A lysine with hydrophobic neighbours on either side is the landmark of this site on the target, a STAS domain-containing protein from the Cyanobacteriota/Melainabacteria group. It offers both a charged tip to pair with and a hydrocarbon stem to lean on. The binder, a 76-residue minibinder, lays two helices across this surface. All structures and binding outcomes here come from computation, not from measurement.

Target sequence: MNLCLTNLKKNISLLKPVKSGNRDINCLIAQIKLLISESLDKNIILDLTEINFLDCIKVSAIIGTYHFLDLNNKKIYIIVGNKEVKDSIKTLSFDNIEIIYSRNNIALESIA

Starting binder: NEEVKKKIEKLKKEAKKEEDEFLAALDVLDESSGGGPSPSDRKLIIRILKRYVKQARAVFKKMEKIEEKAEKEEKQ

A model of the two together, with the target as the first chain:
Amino acid sequence: MNLCLTNLKKNISLLKPVKSGNRDINCLIAQIKLLISESLDKNIILDLTEINFLDCIKVSAIIGTYHFLDLNNKKIYIIVGNKEVKDSIKTLSFDNIEIIYSRNNIALESIA
Amino acid sequence: NEEVKKKIEKLKKEAKKEEDEFLAALDVLDESSGGGPSPSDRKLIIRILKRYVKQARAVFKKMEKIEEKAEKEEKQ
């Protein structure tokens, strides 16, 4: 999966993996970690709305607990298209992430 | 400070091991479910999540303490 950060606004970047033939979740997670750590923006939107339920759980949990050297300065907003992902992850009280359930594209406007 | 860097790298490998165990546990569940998670699978998913979060946070706290100690020793 070829990912890149897209600047949405000052200090806000978007990262949106798309549903493709790529089945290697380790590669996806590694790419997400690298792109977040390389970004100078303090706010990262990780849009997982095209990603299946279980992979959203995998990514959200790992990214939510991962110690990036600069993570203390960053807030990560994870957008999911499945409410069960939000409900499952919300019970764990991650300090550095916010999980947003979106039925459509409204979530990006509310973050901005 | 090579000693600090080596300690952090060892802990990063430990954190990666915890990630791999978490992913493997969820993959076993996915294979046994066949068509996606059931309500009973949700309870198991949360148990797997709680274990991973607890273990990963413990590793990252160790890293944080090492970095704090090294920073204090540099400010003399």

Each step makes one or more replacements in the template, meaning the best binder so far, and is judged against it.

Step 1 is Phe22Ile in the binder's first helix, where the ring rests against target Lys58 (the landmark lysine), Ala61 and Ile62. Predicted affinity falls sharply. Ile22 finds no lasting contact, and binder Tyr52 loses target Ala61. Isoleucine is hydrophobic too, but probably lacks the reach and flat face to fill this space.

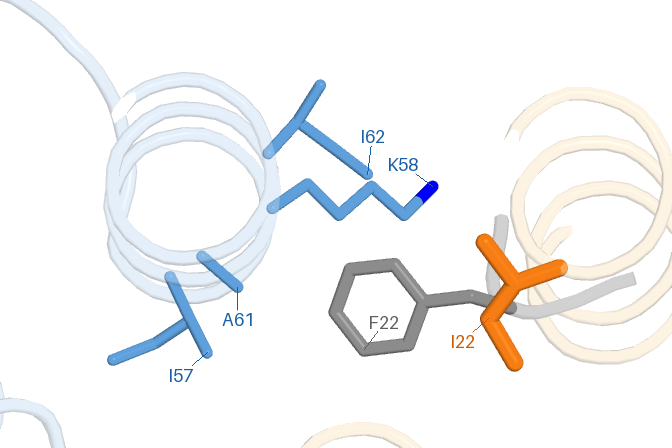
Binder Phe22Ile beside target Lys58, Ala61 and Ile62, with the old side chain gray, the new one orange and target residues blue. Each close-up shows one of several predicted models, with close polar atoms joined by dashes; a bond that most other predictions lack is treated as absent in the text.

Step 2, Arg57Tyr in the second helix, replaces an arginine that hydrogen-bonds to the backbone of target Leu92 and Ser93. The variant scores about level with the template and is not kept. The tyrosine bonds to the backbone of target Gly64 and leans on Thr65, apparently an even trade.

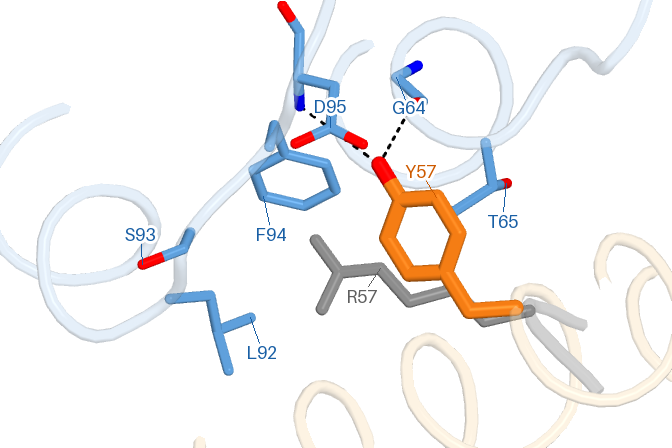
Binder Arg57Tyr with target Gly64, Thr65, Leu92 and Ser93.

In step 3, Val53Thr alters a second-helix residue lying against target Thr65 and Leu92. Predicted affinity is essentially unchanged, so valine stays. Threonine, similar in shape but more polar, only grazes those two and target Phe94, which suggests that looser packing is tolerated here.

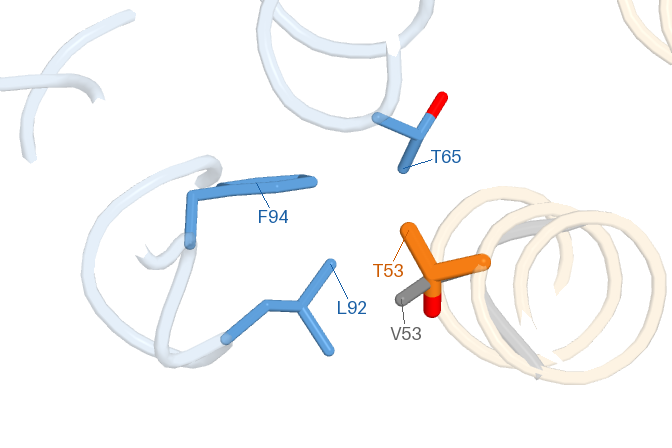
Binder Val53Thr with target Thr65, Leu92 and Phe94.

Step 4, Phe22Thr, returns to the ring that covers target Lys58, Ala61 and Ile62. This variant is expected to be a weaker binder. Thr22 makes no stable contact, and the binder shifts on the target. A polar and a nonpolar substitute both give up the same packing, so the missing ring is the likely cause. The contacts do not explain why threonine costs less than isoleucine.

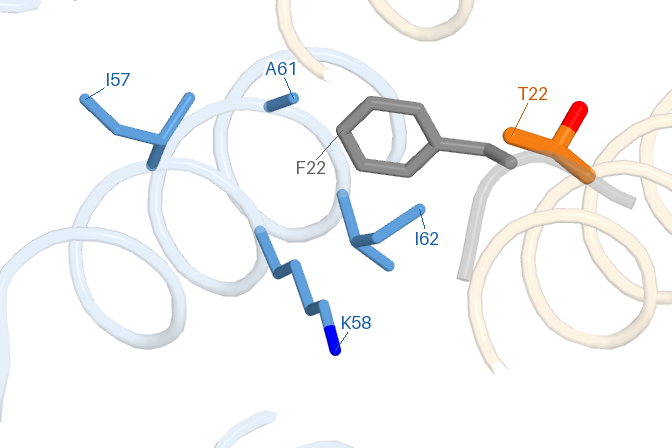
Binder Phe22Thr with target Ile57, Lys58, Ala61 and Ile62.

Step 5 is Phe22Ile + Leu23Val + Tyr52Phe. Next to the binder's Phe22 ring, Leu23 touches target Ile29, Lys58 and Ile62, while binder Tyr52 covers target Ala61, Ile62 and Thr65 and hydrogen-bonds to that threonine. The combination scores far below the template. Ile22 is again disengaged, Val23 retains only target Ile62, and Phe52 loses both Ile62 and the hydrogen bond. Phe22Ile alone causes a large drop, so the cost of the other two is unknown.

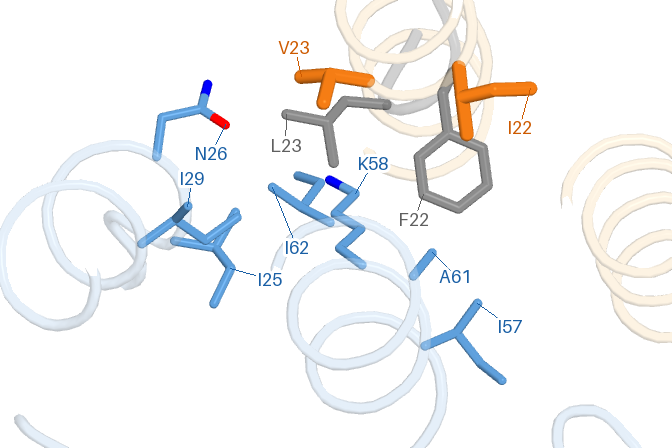
Binder Phe22Ile + Leu23Val with target Ile29, Lys58, Ala61 and Ile62.

Step 6, Phe22Thr + Ala56Gln + Phe60Ser, changes the same ring and two second-helix residues: Ala56, which touches target Thr65, and Phe60, which touches target Thr65 and Tyr66. Predicted affinity decreases. Thr22 has no steady partner, Gln56 stays on target Thr65, and Ser60 merely brushes target Phe68. Elsewhere, binder Lys12 pairs with target Asp70, while binder Lys16 nears the like charge of target Lys33. Losing Phe22 may be explanation enough, given step 4.

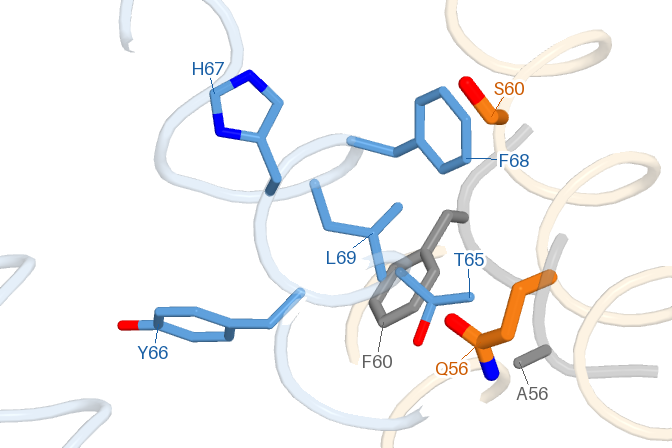
Binder Ala56Gln + Phe60Ser with target Thr65, Tyr66 and Phe68.

Step 7 tries Lys50Gln, at a second-helix lysine that hardly reaches target Leu92. Predicted affinity holds steady, and the template stands. Gln50 has no persistent contact, although binder Met63 and Glu67 pick up target His67. The lysine's charge seems to contribute little in this setting.

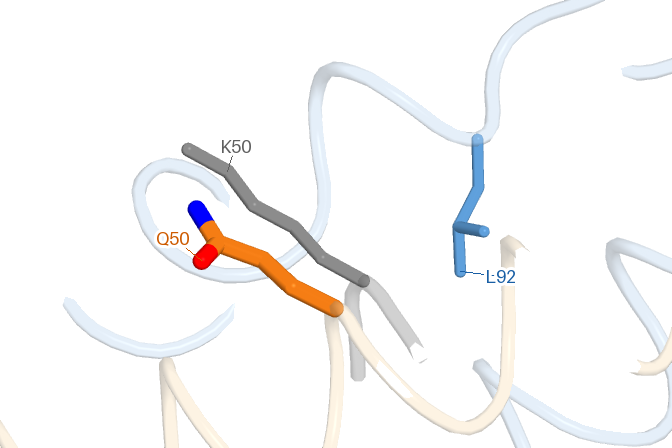
Binder Lys50Gln with target Leu92.

Step 8, Ala56Ile, enlarges the small side chain facing target Thr65. It scores about the same as the template and is set aside. Ile56 still touches Thr65, but binder Tyr52 loses its packing and hydrogen bond there. The two binder residues may be competing for one small surface.

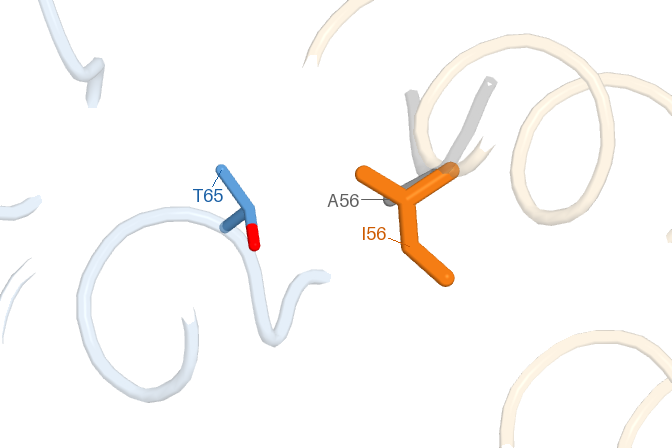
Binder Ala56Ile with target Thr65.

Step 9 is Glu19Arg + Ile45Leu + Tyr52Phe. In the first helix, Glu19 forms a salt bridge with target Lys33 and touches Ile62. In the second, Ile45 meets target Phe53 and Tyr52 hydrogen-bonds to target Thr65. Predicted affinity falls steeply. Arg19 now puts a positive charge beside target Lys33, Leu45 adds target Ile57, and Phe52 adds target Tyr66 but cannot make the hydrogen bond. Charge repulsion is a plausible cause, though none of the three replacements is tested alone.

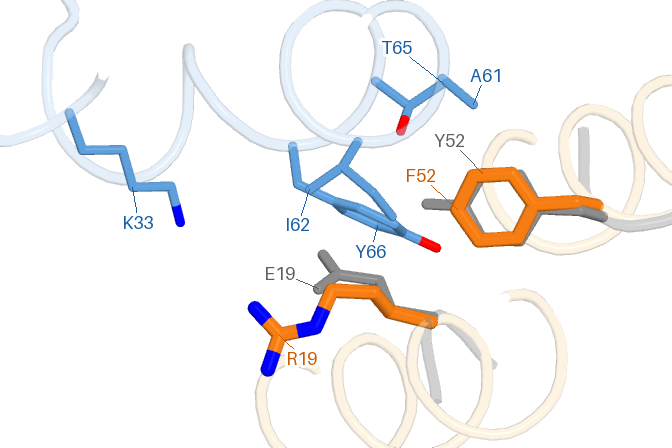
Binder Glu19Arg + Tyr52Phe, with the old binder laid onto the new pose, beside target Lys33, Ile62, Thr65 and Tyr66.

Step 10 is Phe22Gln + Leu26Lys + Leu49Phe. Binder Phe22 and Leu26 both lean on target Lys58, with Leu26 also reaching target Leu54. Binder Leu49, in the second helix, sits among target Ile57, Ser88, Ile89 and Leu92. The result is expected to be a much weaker binder. It cannot be placed reliably on the target, so there are no new contacts to read. Losing the ring, adding a positive charge near target Lys58 and crowding binder position 49 could each contribute.

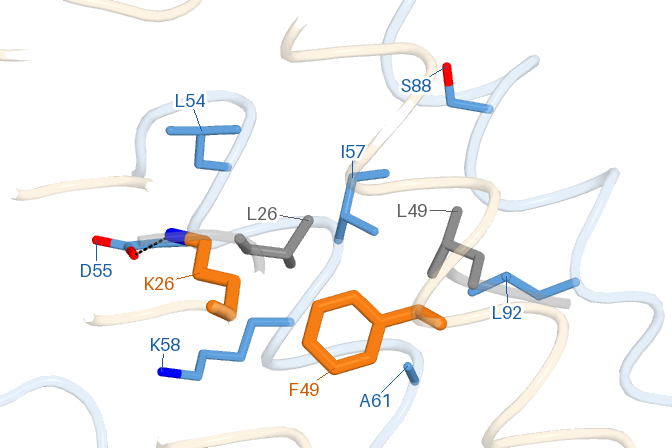
Binder Leu26Lys + Leu49Phe with target Leu54, Ile57, Lys58, Ser88 and Leu92.

Step 11, Leu49Ala, trims that same leucine, which touches target Ile57, Ser88, Ile89 and Leu92. Predicted affinity rises, and this variant becomes the template. Ala49 keeps only target Leu92, but binder Ile45 gains target Leu54 and Ile57, and binder Arg42 gains target Phe53. Binder Tyr52 stops packing against target Thr65. A smaller side chain may let this stretch of helix settle more comfortably, though some of those gains also appear in steps 1 and 4. A residue with many neighbours does not necessarily fit them well.

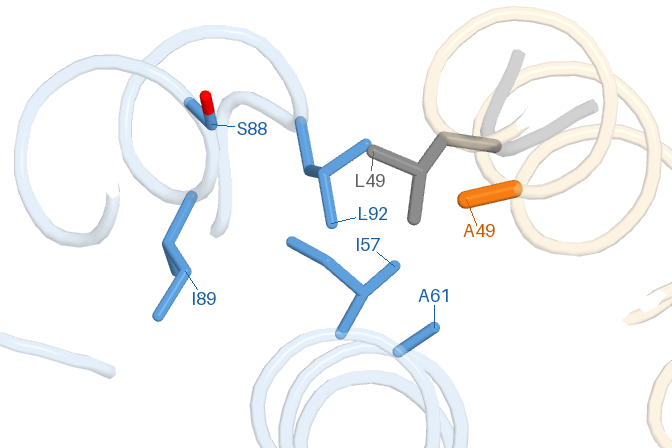
Binder Leu49Ala with target Ile57, Ser88, Ile89 and Leu92.

Step 12 makes Glu64Lys on the Ala49 template, at a second-helix position with no regular target partner. There is no real change in predicted affinity, so glutamate stays. Lys64 forms a salt bridge with target Asp70, while binder Tyr52 loses its hydrogen bond to target Thr65. These may cancel, or the new pair may be worth little, as is common where water screens charges at an interface's edge.

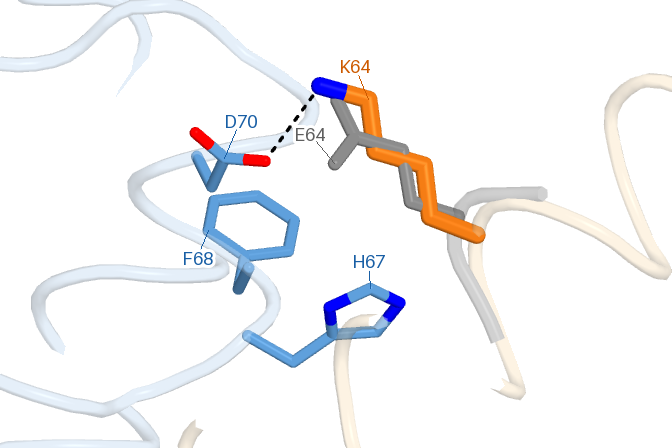
Binder Glu64Lys with target His67, Phe68 and Asp70.

Step 13, Glu19Asp, shortens the acid that pairs with target Lys33 and touches Ile62. It scores on a par with the template and is not adopted. Asp19 preserves both interactions, so the exact length of the acid appears unimportant.

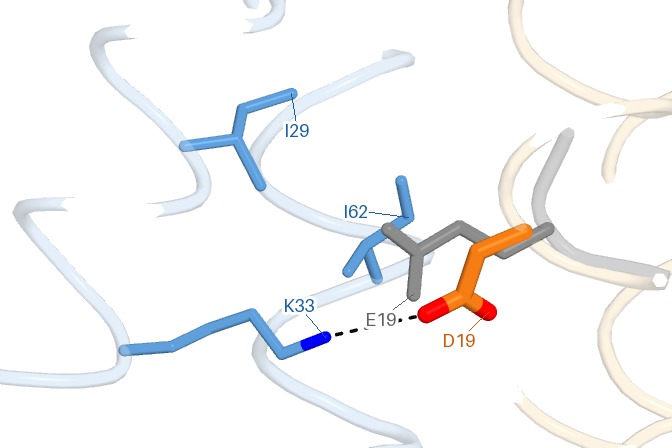
Binder Glu19Asp with target Ile29, Lys33 and Ile62.

Step 14, Glu19Phe, puts a ring in place of the same partner of target Lys33 and Ile62. Predicted affinity decreases. Phe19 still touches Ile62, but the salt bridge is gone. Binder Leu23 also loses target Ile62, binder Ala49 loses target Leu92, and the hydrogen bond from binder Tyr52 disappears. Together with the aspartate and arginine variants, this suggests that the position prefers a negative charge.

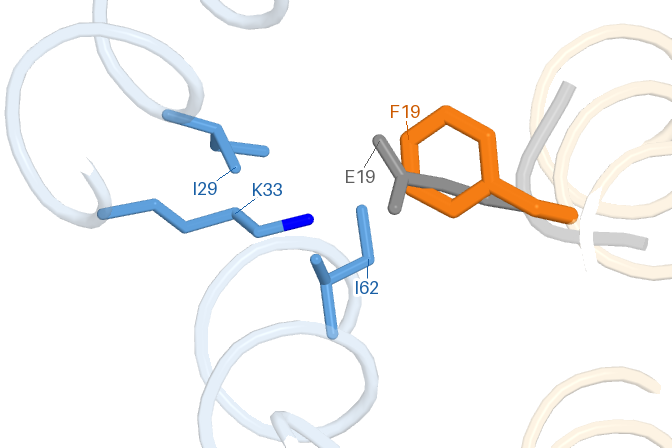
Binder Glu19Phe with target Ile29, Lys33 and Ile62.

Step 15 is Ala15Leu + Pro37Phe + Arg42Lys. Ala15, in the first helix, has no consistent contact. Pro37, in the connecting loop, touches target Phe53, and Arg42, early in the second helix, touches target Phe53 and forms a salt bridge with Glu84. Predicted affinity increases, and all three replacements enter the template. Leu15 remains unengaged, Phe37 lies against target Leu54, and Lys42 keeps the arginine's interactions. Binder Leu23 now touches target Asn26, to which binder Asp27 hydrogen-bonds. The new loop packing could be helping, as could leucine's effect within the binder, but no single replacement can take the credit.

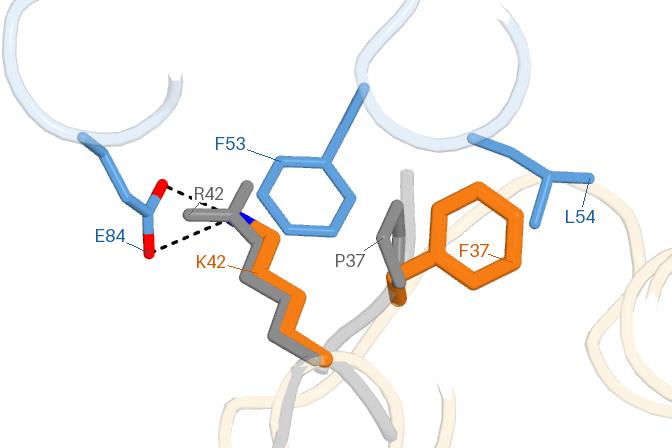
Binder Pro37Phe + Arg42Lys with target Phe53, Leu54 and Glu84.

Step 16, Val53Tyr, replaces a valine that in this template sits against target Ala61, Thr65 and Phe94. The variant scores below the template. Tyr53 keeps Thr65 and Phe94 but not Ala61. Farther away, binder Leu23 and Asp27 let go of target Asn26, and binder Ile46 leaves target Phe53. Since valine-sized threonine is tolerated in step 3, the likely problem is bulk nudging the binder out of position.

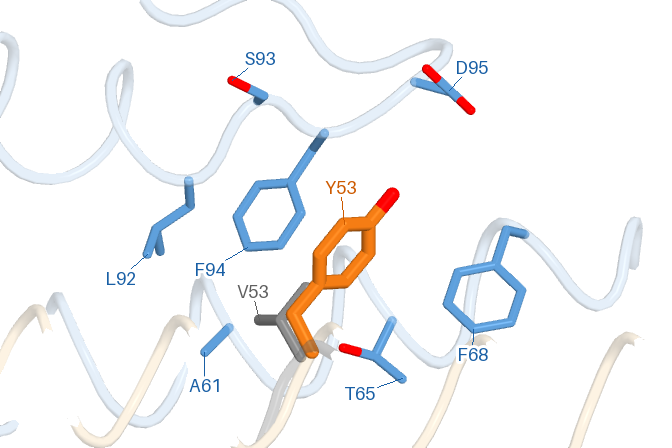
Binder Val53Tyr with target Ala61, Thr65 and Phe94.

The best design overall is the template from step 15, carrying Ala15Leu + Pro37Phe + Arg42Lys + Leu49Ala. It is expected to be a stronger binder than the starting design, and its interface is modelled with confidence.

Final binder: NEEVKKKIEKLKKELKKEEDEFLAALDVLDESSGGGFSPSDKKLIIRIAKRYVKQARAVFKKMEKIEEKAEKEEKQ

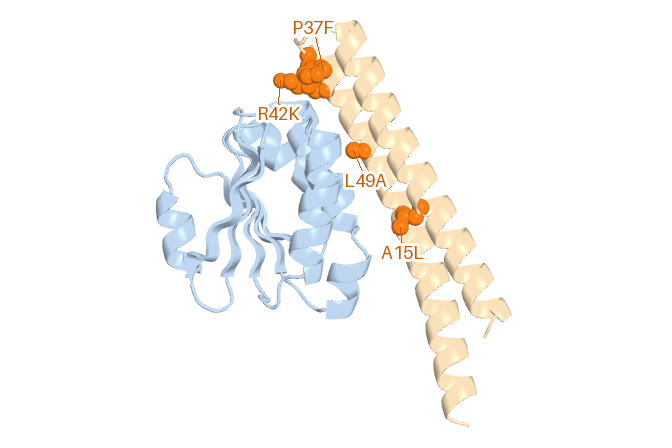
The whole final complex, with the target pale blue, the binder pale orange and side chains that differ from the start as orange spheres.

So what does this target want? On the binder's first helix, the predictions favor an aromatic ring at position 22, over target Lys58, Ala61 and Ile62, and an acid of either length at position 19, facing target Lys33. Binder Leu23, Leu26 and Asp27 complete the setting around target Lys58 with packing and a salt bridge, though none is tested alone.

On the second helix, they favor alanine over leucine at position 49, with binder Ile45 and Ile46 covering target Phe53 and Ile57, and a compact side chain at binder position 53. Binder Tyr52 lies on target Ala61 and Ile62, but the value of its hydroxyl is unresolved. Binder Leu15, Phe37 and Lys42 are favored as a set, with the ring on target Leu54 and the positive charge by target Glu84.

The predictions argue against giving up the ring at binder position 22, removing the negative charge at 19 or putting a bulky ring at 53. The single replacements tried at binder positions 50, 56, 57 and 64 make little difference to predicted affinity, even when they add a contact.